# Side-chain swaps in a nanobody against an ArsR family regulator

The starting design was a 126-residue nanobody (VHH) against a bacterial ArsR family transcriptional regulator. All structures and changes in binding described here were predicted, and none was measured.

Target sequence: MYTGTTSKPVNTEKMQRAIFVLETLSDANSKQVLETIKGHRSTTFFELMIYTGINSEELEVLLDKLCDTGAIIQEEVGWHSRFSVDEKRLSALAACAKALARGARF

Starting nanobody: QVQLQESGGGLVQAGGSLRLSCAASGSVRRINSAGWYRQAPGKEREFVAGIVSDGVTNYADSVKGRFTISRDNAKNTVYLQMNSLKPEDTAVYYCAVEALLEDAPTDDEDNYYLYWGQGTQVTVSS

The two are predicted to dock like this:
């Protein structure tokens, strides 16, 4: 059965969000940061610099993106932040990214 | 508050050794993590070595096998042993320390402050 086509704006916004999540979670440095935070339950920015060796400018960008996806939680403790993984949110994001990747045959 | 005093820098011939020290003084209850960074003229500050509170160490690839980071918690001091020095190691070396202050509230055990030293010059002549 042929169907018409659909080009609704809502689908475009969901696709752009899903692509952002996929790109962020597929990045090698982002994966390293995620695994580091997960393995230590929570970490400070400075601990992440030491564990990963990623420079501060790049690490800030990676953490901002990871927070934007919802994969990590930033908590303010005194003058600095601590980072932890939202396991349920990360699992949901990974499932959505996997479904998108399968649907995008080309 | 907390003061970081770096020492041990200087001029050394290629192949030589230096040991940098970073002593934290003042109202320090404990050191969480510490690291050494360096900056050569006209370049960005780069990571050299770090030690986290759980004892895990990490090193920049350019110094692995030559540099060793350690600490003495009783003295609140962090060390960088630098062996087999090369002219490329010439830089100002900065200590960085995360510390919990003695007057930190008891319900705020993770309220660390990050402190940087003023830097110590290391010059390696060929």
């Amino acid at each position: 059965m042929y169907t018409g086509t659909t080009s609704k704006p809502v689908n475009t916004e969901k696709m752009q969000r899903a692509i952002f999540v996929l790109e962020t979670l597929s990045d090698a440095n982002s994966k390293q940061v995620l695994e580091t935070i997960k393995g230590h339950r929570s970490t400070t920015f400075f601990e992440l610099m030491i564990y990963t060796g990623i420079n501060s400018e790049e690490l800030e960008v990676l953490l901002d993106k990871l927070c934007d996806t919802g994969a990590i939680i930033q908590e303010e403790v005194g003058w600095h932040s601590r980072f932890s993984v939202d396991e349920k949110r990360l699992s949901a994001l990974a499932a959505c990214a996997k479904a998108l990747a399968r649907g995008a045959r080309f | 508050q907390v003061q970081l005093q770096e020492s041990g820098g200087g001029l050394v011939q290629a192949g030589g050794s230096l040991r940098l020290s970073c002593a934290a003084s003042g109202s320090v209850r404990r050191i969480n993590s510490a690291g050494w960074y360096r900056q050569a003229p006209g370049k960005e500050r780069e990571f050299v070595a770090g030690i986290v509170s759980d004892g895990v160490t990490n090193y920049a690839d350019s110094v692995k096998g030559r540099f060793t980071i350690s600490r003495d918690n009783a003295k609140n001091t962090v060390y960088l042993q630098m062996n087999s020095l090369k002219p490329e190691d010439t830089a100002v070396y900065y200590c960085a320390v995360e510390a919990l202050l003695e007057d930190a509230p008891t319900d705020d055990e993770d309220n660390y402050y990050l402190y940087w030293g003023q830097g110590t010059q290391v010059t390696v002549s060929s």

Numbering runs sequentially along each chain, without an antibody scheme.

The binder sat mainly against a target helix carrying F46, E47, M49, I50 and Y51. Binder S33, Y37, A96, E98 and L114 gathered around target F46, while framework F47 and CDR2 covered target I50 and Y51. CDR3 also reached target W79 and H80. Like charges lay close in two places: binder E44 near target E57, and binder E98 near target E47.

A script chose the swaps, all in the binder. Each mutant was built on and compared with the baseline, the best design up to that point.

## G to D at position 35, Y to D at position 113

Binder G35 grazed target F46, and Y113 rested on target W79. Per the model, binding after these swaps moved sharply downward, and the starting design remained the baseline.

The mutant had no reliable placement on the target. Each swap put a carboxylate beside an aromatic ring, where shedding water was probably costly.

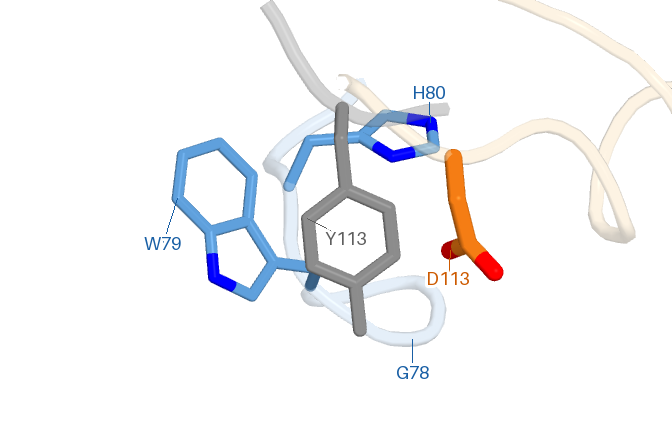
Y to D at position 113 near target G78, W79 and H80, with the old side chain gray, the new one orange and target residues blue. Dashes in these pictures mark polar contacts in a single prediction; the description keeps to bonds found in a majority of the models.

## V to S at position 52, N to D at position 111, L to P at position 114

Binder V52 lay against target E47, I50 and Y51, N111 skimmed target V77 through H80, and L114 leaned on target F46. On this prediction, the three swaps would make binding weaker, so none was kept.

The model could not place the mutant with confidence, leaving no contacts to show which swap mattered.

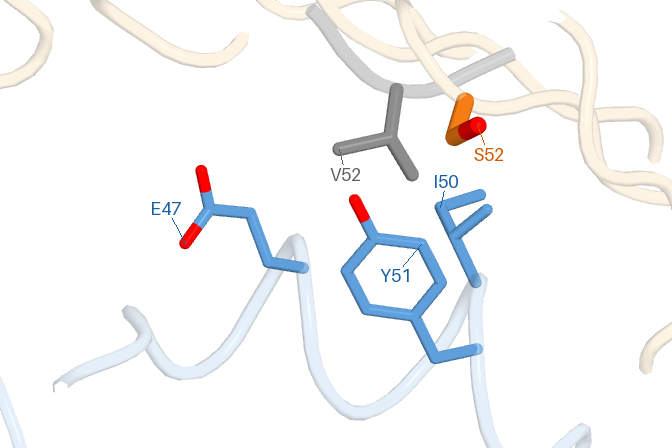
V to S at position 52, with target E47, I50 and Y51.

## D to T at position 54, Y to H at position 112, Y to P at position 113

Binder D54 hydrogen-bonded to target Y51. Y112 lay against target H80 with a backbone hydrogen bond, and Y113 rested on target W79. According to the structural model, these swaps increased binding, and the mutant became the baseline.

T54 only brushed target Y51, but H112 hydrogen-bonded to target H80 and R82, and P113 kept the contact with target W79. Binder S33 and the S53 backbone gained hydrogen bonds to target E47, and binder D110 settled against target V77. Histidine's polar ring and proline's rigidity may have seated CDR3 better, though no swap was tested alone.

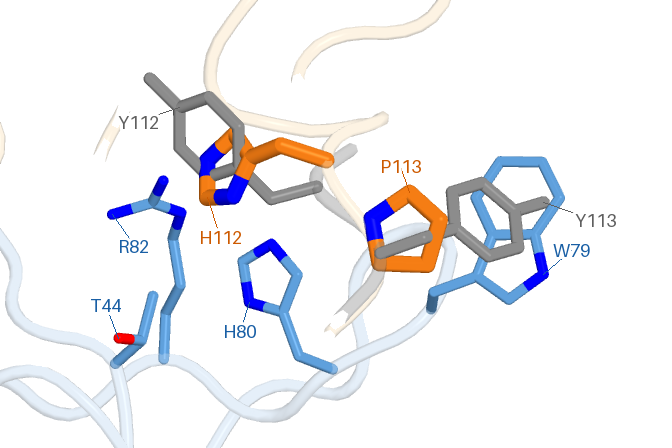
Y to H at position 112 and Y to P at position 113, with target T44, W79, H80 and R82.

## R to S at position 30, V to D at position 52, E to L at position 98

Binder R30 had no lasting target contact, and V52 lay against target E47, I50 and Y51. E98 hydrogen-bonded to target T44 and touched F46, close to the acidic E47. With these swaps, the binder was predicted to grip the target far more loosely than the baseline did, and they were dropped.

No dependable pose emerged. Leucine removed a charge repulsion but could not make the side-chain hydrogen bond to target T44, which may have mattered more.

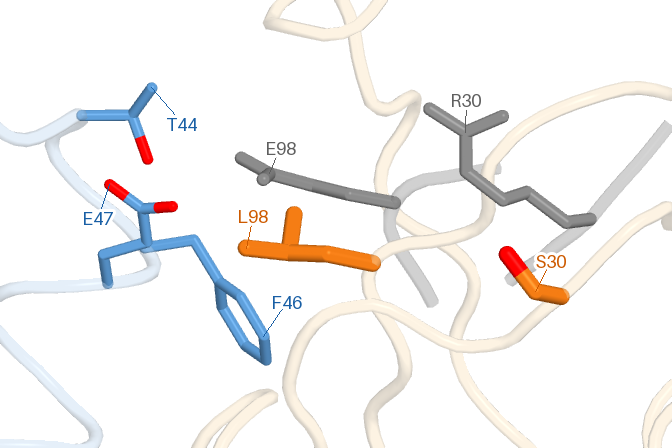
E to L at position 98 and R to S at position 30, with target T44, F46 and E47.

## I to L at position 51, N to D at position 58

Binder I51 had only marginal contact with target I50, whereas N58 lay against it and hydrogen-bonded to the backbone of target I50 and Y51. Modelled binding fell steeply, and the baseline stood.

The mutant's position was uncertain. Asparagine can donate hydrogen bonds to backbone carbonyls and charged aspartate cannot, a plausible cause of the loss.

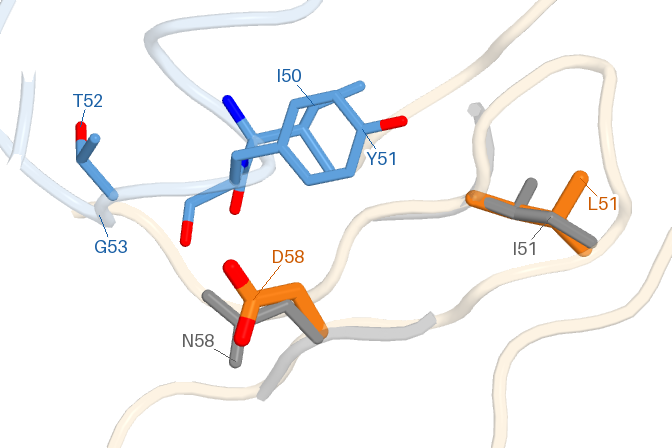
N to D at position 58 and I to L at position 51, laid onto the earlier design's pose, with target I50, Y51, T52 and G53.

## S to G at position 33, A to L at position 34

Binder S33 touched target F46 and hydrogen-bonded to target E47, while A34 grazed target F46 and I50. On this prediction, the pair would make binding much weaker, so it was discarded.

No convincing complex formed. Glycine removed the hydroxyl, and leucine may have crowded the nanobody's own core.

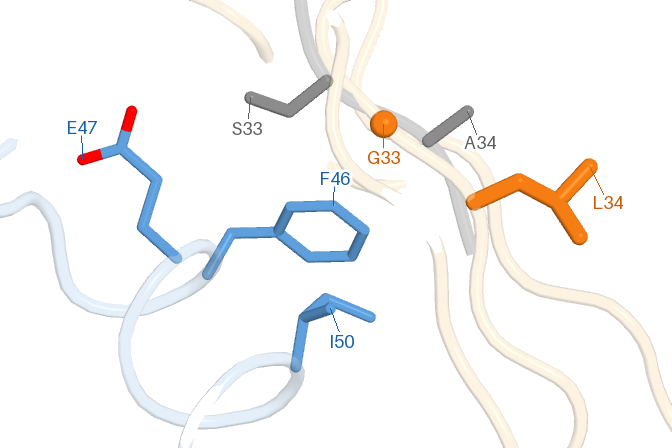
S to G at position 33 and A to L at position 34, with target F46, E47 and I50.

## V to N at position 52, E to D at position 109, P to Y at position 113

Binder V52 contacted target E47, I50 and Y51, E109 just reached target R82, and P113 rested on target W79. According to the structural model, these swaps greatly decreased binding, and the baseline was unchanged.

There was no trustworthy pose to inspect. Tyrosine at 113 had been accommodated in the starting design, so any harm from restoring it presumably depended on its neighbours.

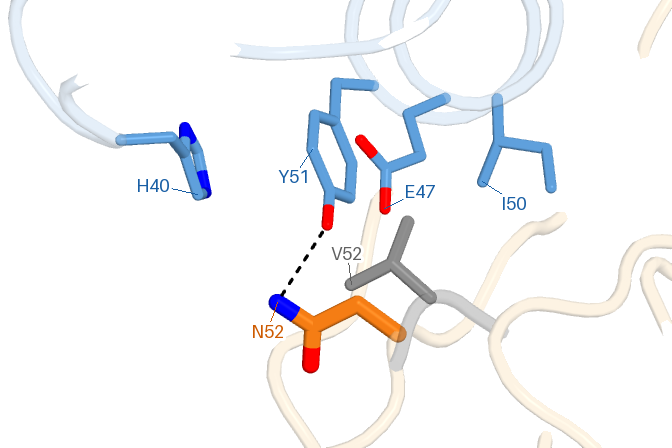
V to N at position 52, with target H40, E47, I50 and Y51.

## E to D at position 109, N to D at position 111, H to Y at position 112

Binder E109 brushed target R82, N111 lay against target W79, and H112 hydrogen-bonded to target H80 and R82. Once these swaps were made, the binder was expected to hold the target more loosely than the baseline did. They were not carried forward.

D109 had no lasting contact, D111 merely skimmed target V77 through H80, and Y112 only grazed target H80 and R82. Binder S53 also lost its backbone bond to target E47. CDR3 seemed to have loosened, consistent with histidine suiting position 112 better than tyrosine.

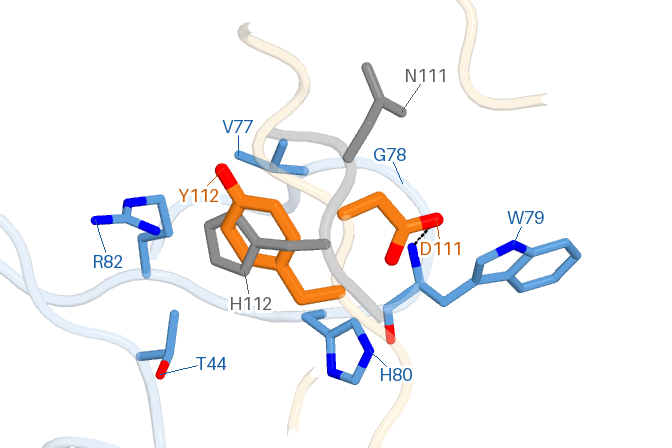
H to Y at position 112 and N to D at position 111, with target T44, V77, G78, W79, H80 and R82.

## V to F at position 52, V to H at position 56

Both binder valines touched target Y51, and V52 also met target E47 and I50. Per the model, binding moved far downward, and both valines stayed.

The mutant could not be positioned reliably. Two added rings may have been too bulky where CDR2 met the helix.

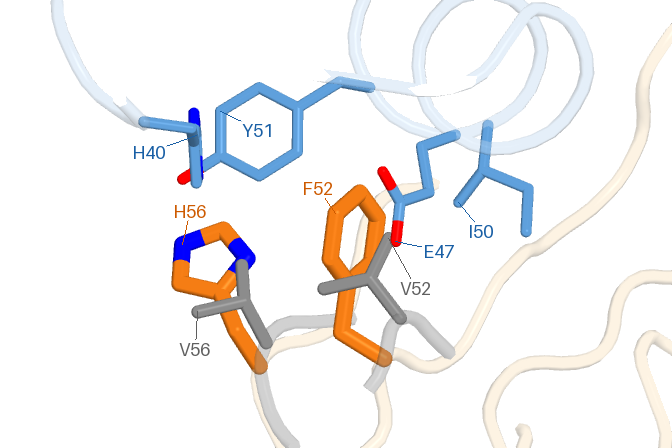
V to F at position 52 and V to H at position 56, with target H40, E47, I50 and Y51.

## G to A at position 50, D to F at position 110

Binder G50 lightly touched target I50, and D110 lay against target V77. The prediction was for much weaker binding, so the baseline was retained.

No clear pose resulted. Even a methyl group may have taken space that target I50 needed, although the large phenylalanine could also have been responsible.

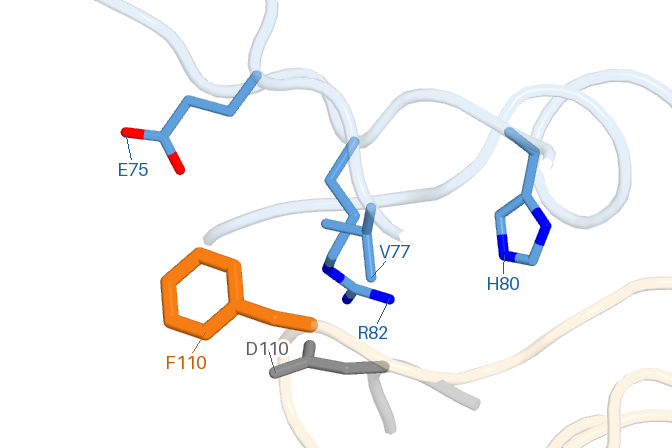
D to F at position 110, with target E75, V77, H80 and R82.

## L to D at position 101, D to S at position 110

Binder L101 grazed target W79, and D110 lay against target V77. According to the structural model, the swaps decreased binding, and neither was kept.

D101 made no lasting contact, and S110 lay against target R82 instead of V77. Binder S53 lost its backbone bond to target E47, and binder E44 came close to the like-charged target E57. These small penalties may have added up.

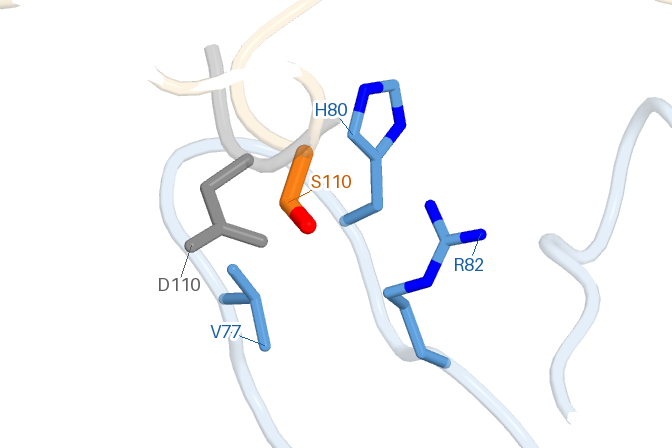
D to S at position 110, with target V77, H80 and R82.

## A to G at position 96, L to W at position 114

Binder A96 and L114 both pressed on target F46. With these swaps, the binder was predicted to grip about as tightly as the baseline, which stayed in place.

G96 lost the contact, while W114 spanned target F46 and H80. Binder F47 traded target G53 for M49, and binder T54 gained a hydrogen bond to target Y51. Binder Y37 lost target M49, and binder S53 lost its bond to target E47. Gains and losses apparently cancelled.

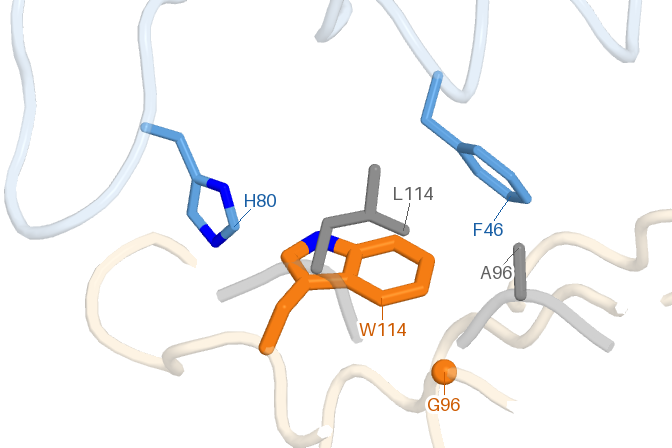
L to W at position 114 and A to G at position 96, with target F46 and H80.

## S to T at position 33, G to M at position 50

Binder S33 touched target F46 and hydrogen-bonded to target E47, and G50 sat lightly against target I50. Per the model, binding dropped sharply, and the mutant was set aside.

Its placement was unreliable. Threonine kept a hydroxyl, so crowding, particularly by the long methionine, seemed the likelier explanation.

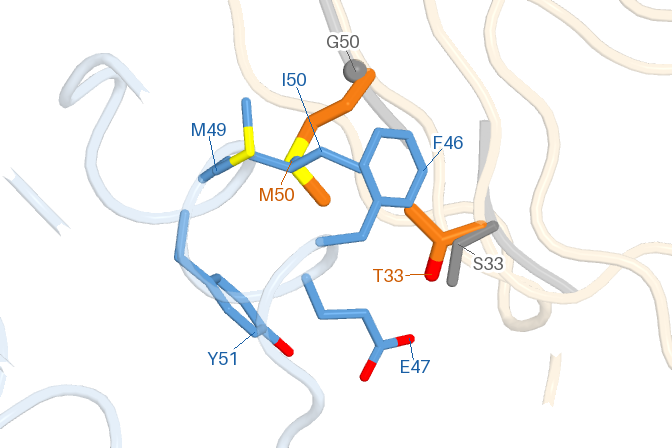
S to T at position 33 and G to M at position 50, laid onto the earlier design's pose, with target F46, E47, M49, I50 and Y51.

## V to D at position 52, L to P at position 114

Binder V52 lay against target E47, I50 and Y51, and L114 leaned on target F46. On this prediction, the pair would make binding stronger, and the mutant became the baseline.

D52 lay against target Y51 and hydrogen-bonded to it, while P114 kept the contact with target F46. Binder N111 gained packing and a backbone hydrogen bond with target H80, and binder H112 met target W79. Binder S33 and S53 lost their bonds to target E47, and binder Y37 left target F46.

Aspartate can accept a bond from a tyrosine hydroxyl, and a second proline may have stiffened CDR3. Each swap had appeared earlier in a mutant predicted to bind less well, so the accompanying swaps evidently mattered.

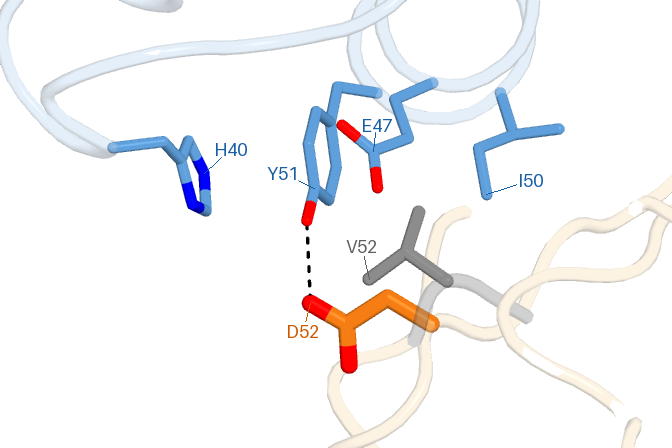
V to D at position 52, with target H40, E47, I50 and Y51.

## G to K at position 50, P to K at position 113

Binder G50 brushed target I50, and P113 rested on target W79. According to the structural model, the two lysines greatly decreased binding, and the baseline held.

The model found no credible arrangement. Both swaps put long, charged side chains against nonpolar surfaces, and position 50 probably lacked the room.

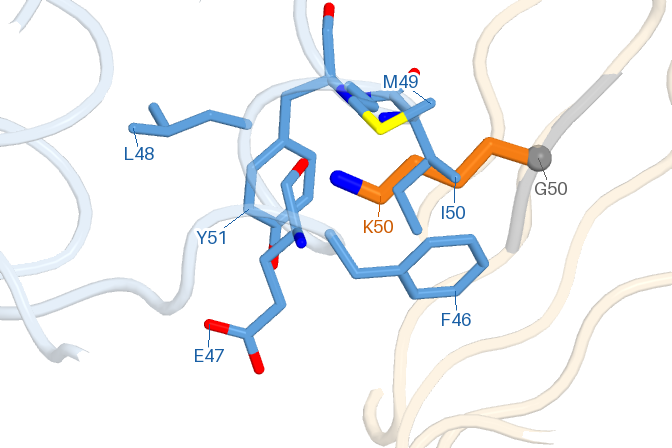
G to K at position 50, laid onto the earlier design's pose, with target F46, E47, L48, M49, I50 and Y51.

## G to A at position 50, D to Y at position 110, P to L at position 114

Binder G50 grazed target I50, D110 skimmed target G78 and W79, and P114 lay on target F46. Once these swaps were made, the predicted grip was far looser than the baseline's, and they were dropped.

No firm pose was found. Crowding at position 50 again fitted the result, but it could not be separated from the aromatic ring at 110 or the loss of proline.

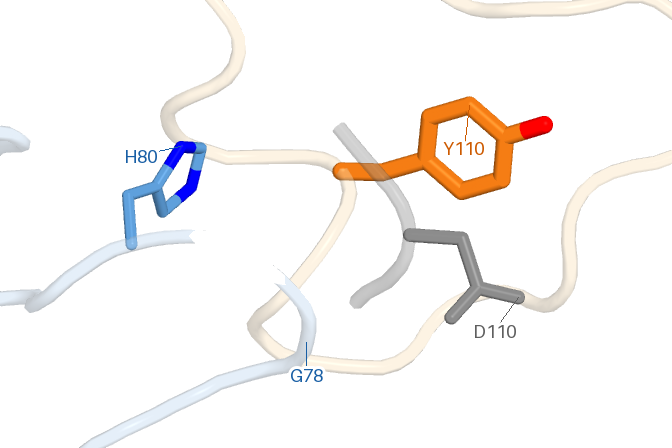
D to Y at position 110, laid onto the earlier design's pose, with target G78 and H80.

## The best design

The best design carried five swaps: V to D at position 52, D to T at 54, Y to H at 112, Y to P at 113 and L to P at 114. It was predicted to bind far better than the start, with moderate confidence in the modelled interface.

Final nanobody: QVQLQESGGGLVQAGGSLRLSCAASGSVRRINSAGWYRQAPGKEREFVAGIDSTGVTNYADSVKGRFTISRDNAKNTVYLQMNSLKPEDTAVYYCAVEALLEDAPTDDEDNHPPYWGQGTQVTVSS

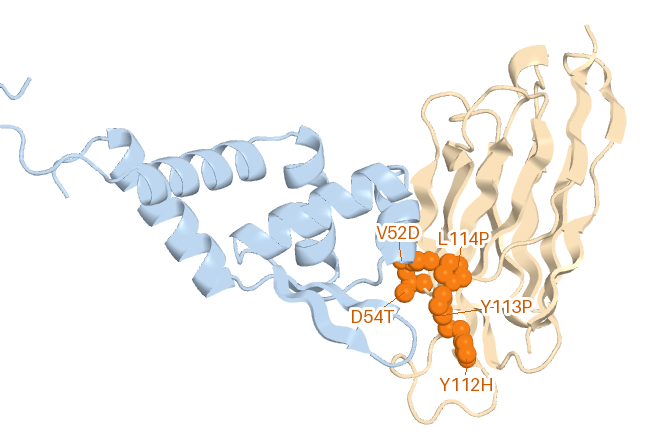
The whole final complex, with the target pale blue, the binder pale orange and the side chains that differ from the start as orange spheres.

## What the predictions favored against this target

The predictions favored close nonpolar contact along the target helix, with hydrogen bonds at its edges. Binder S33, A96, E98 and P114 surrounded target F46, while the aromatic binder Y37 and F47 covered target M49 and I50 respectively. The polar anchors were a donor at binder N58 for the backbone of target I50 and Y51, an acceptor at binder D52 for target Y51, and binder E98 bonding to target T44. At target W79 and H80, the favored CDR3 combined polar N111 and H112 with the compact rings of P113 and P114.

The clearest thing to avoid was a side chain at binder position 50, since every mutant that replaced this glycine was predicted to bind far worse. The predictions also disfavored mutants with replacements for binder S33, aspartate at 35, 58 or 111, aromatic rings at 52 or 110, or a charge at 113. Because swaps always came in groups, each of these preferences remained an inference.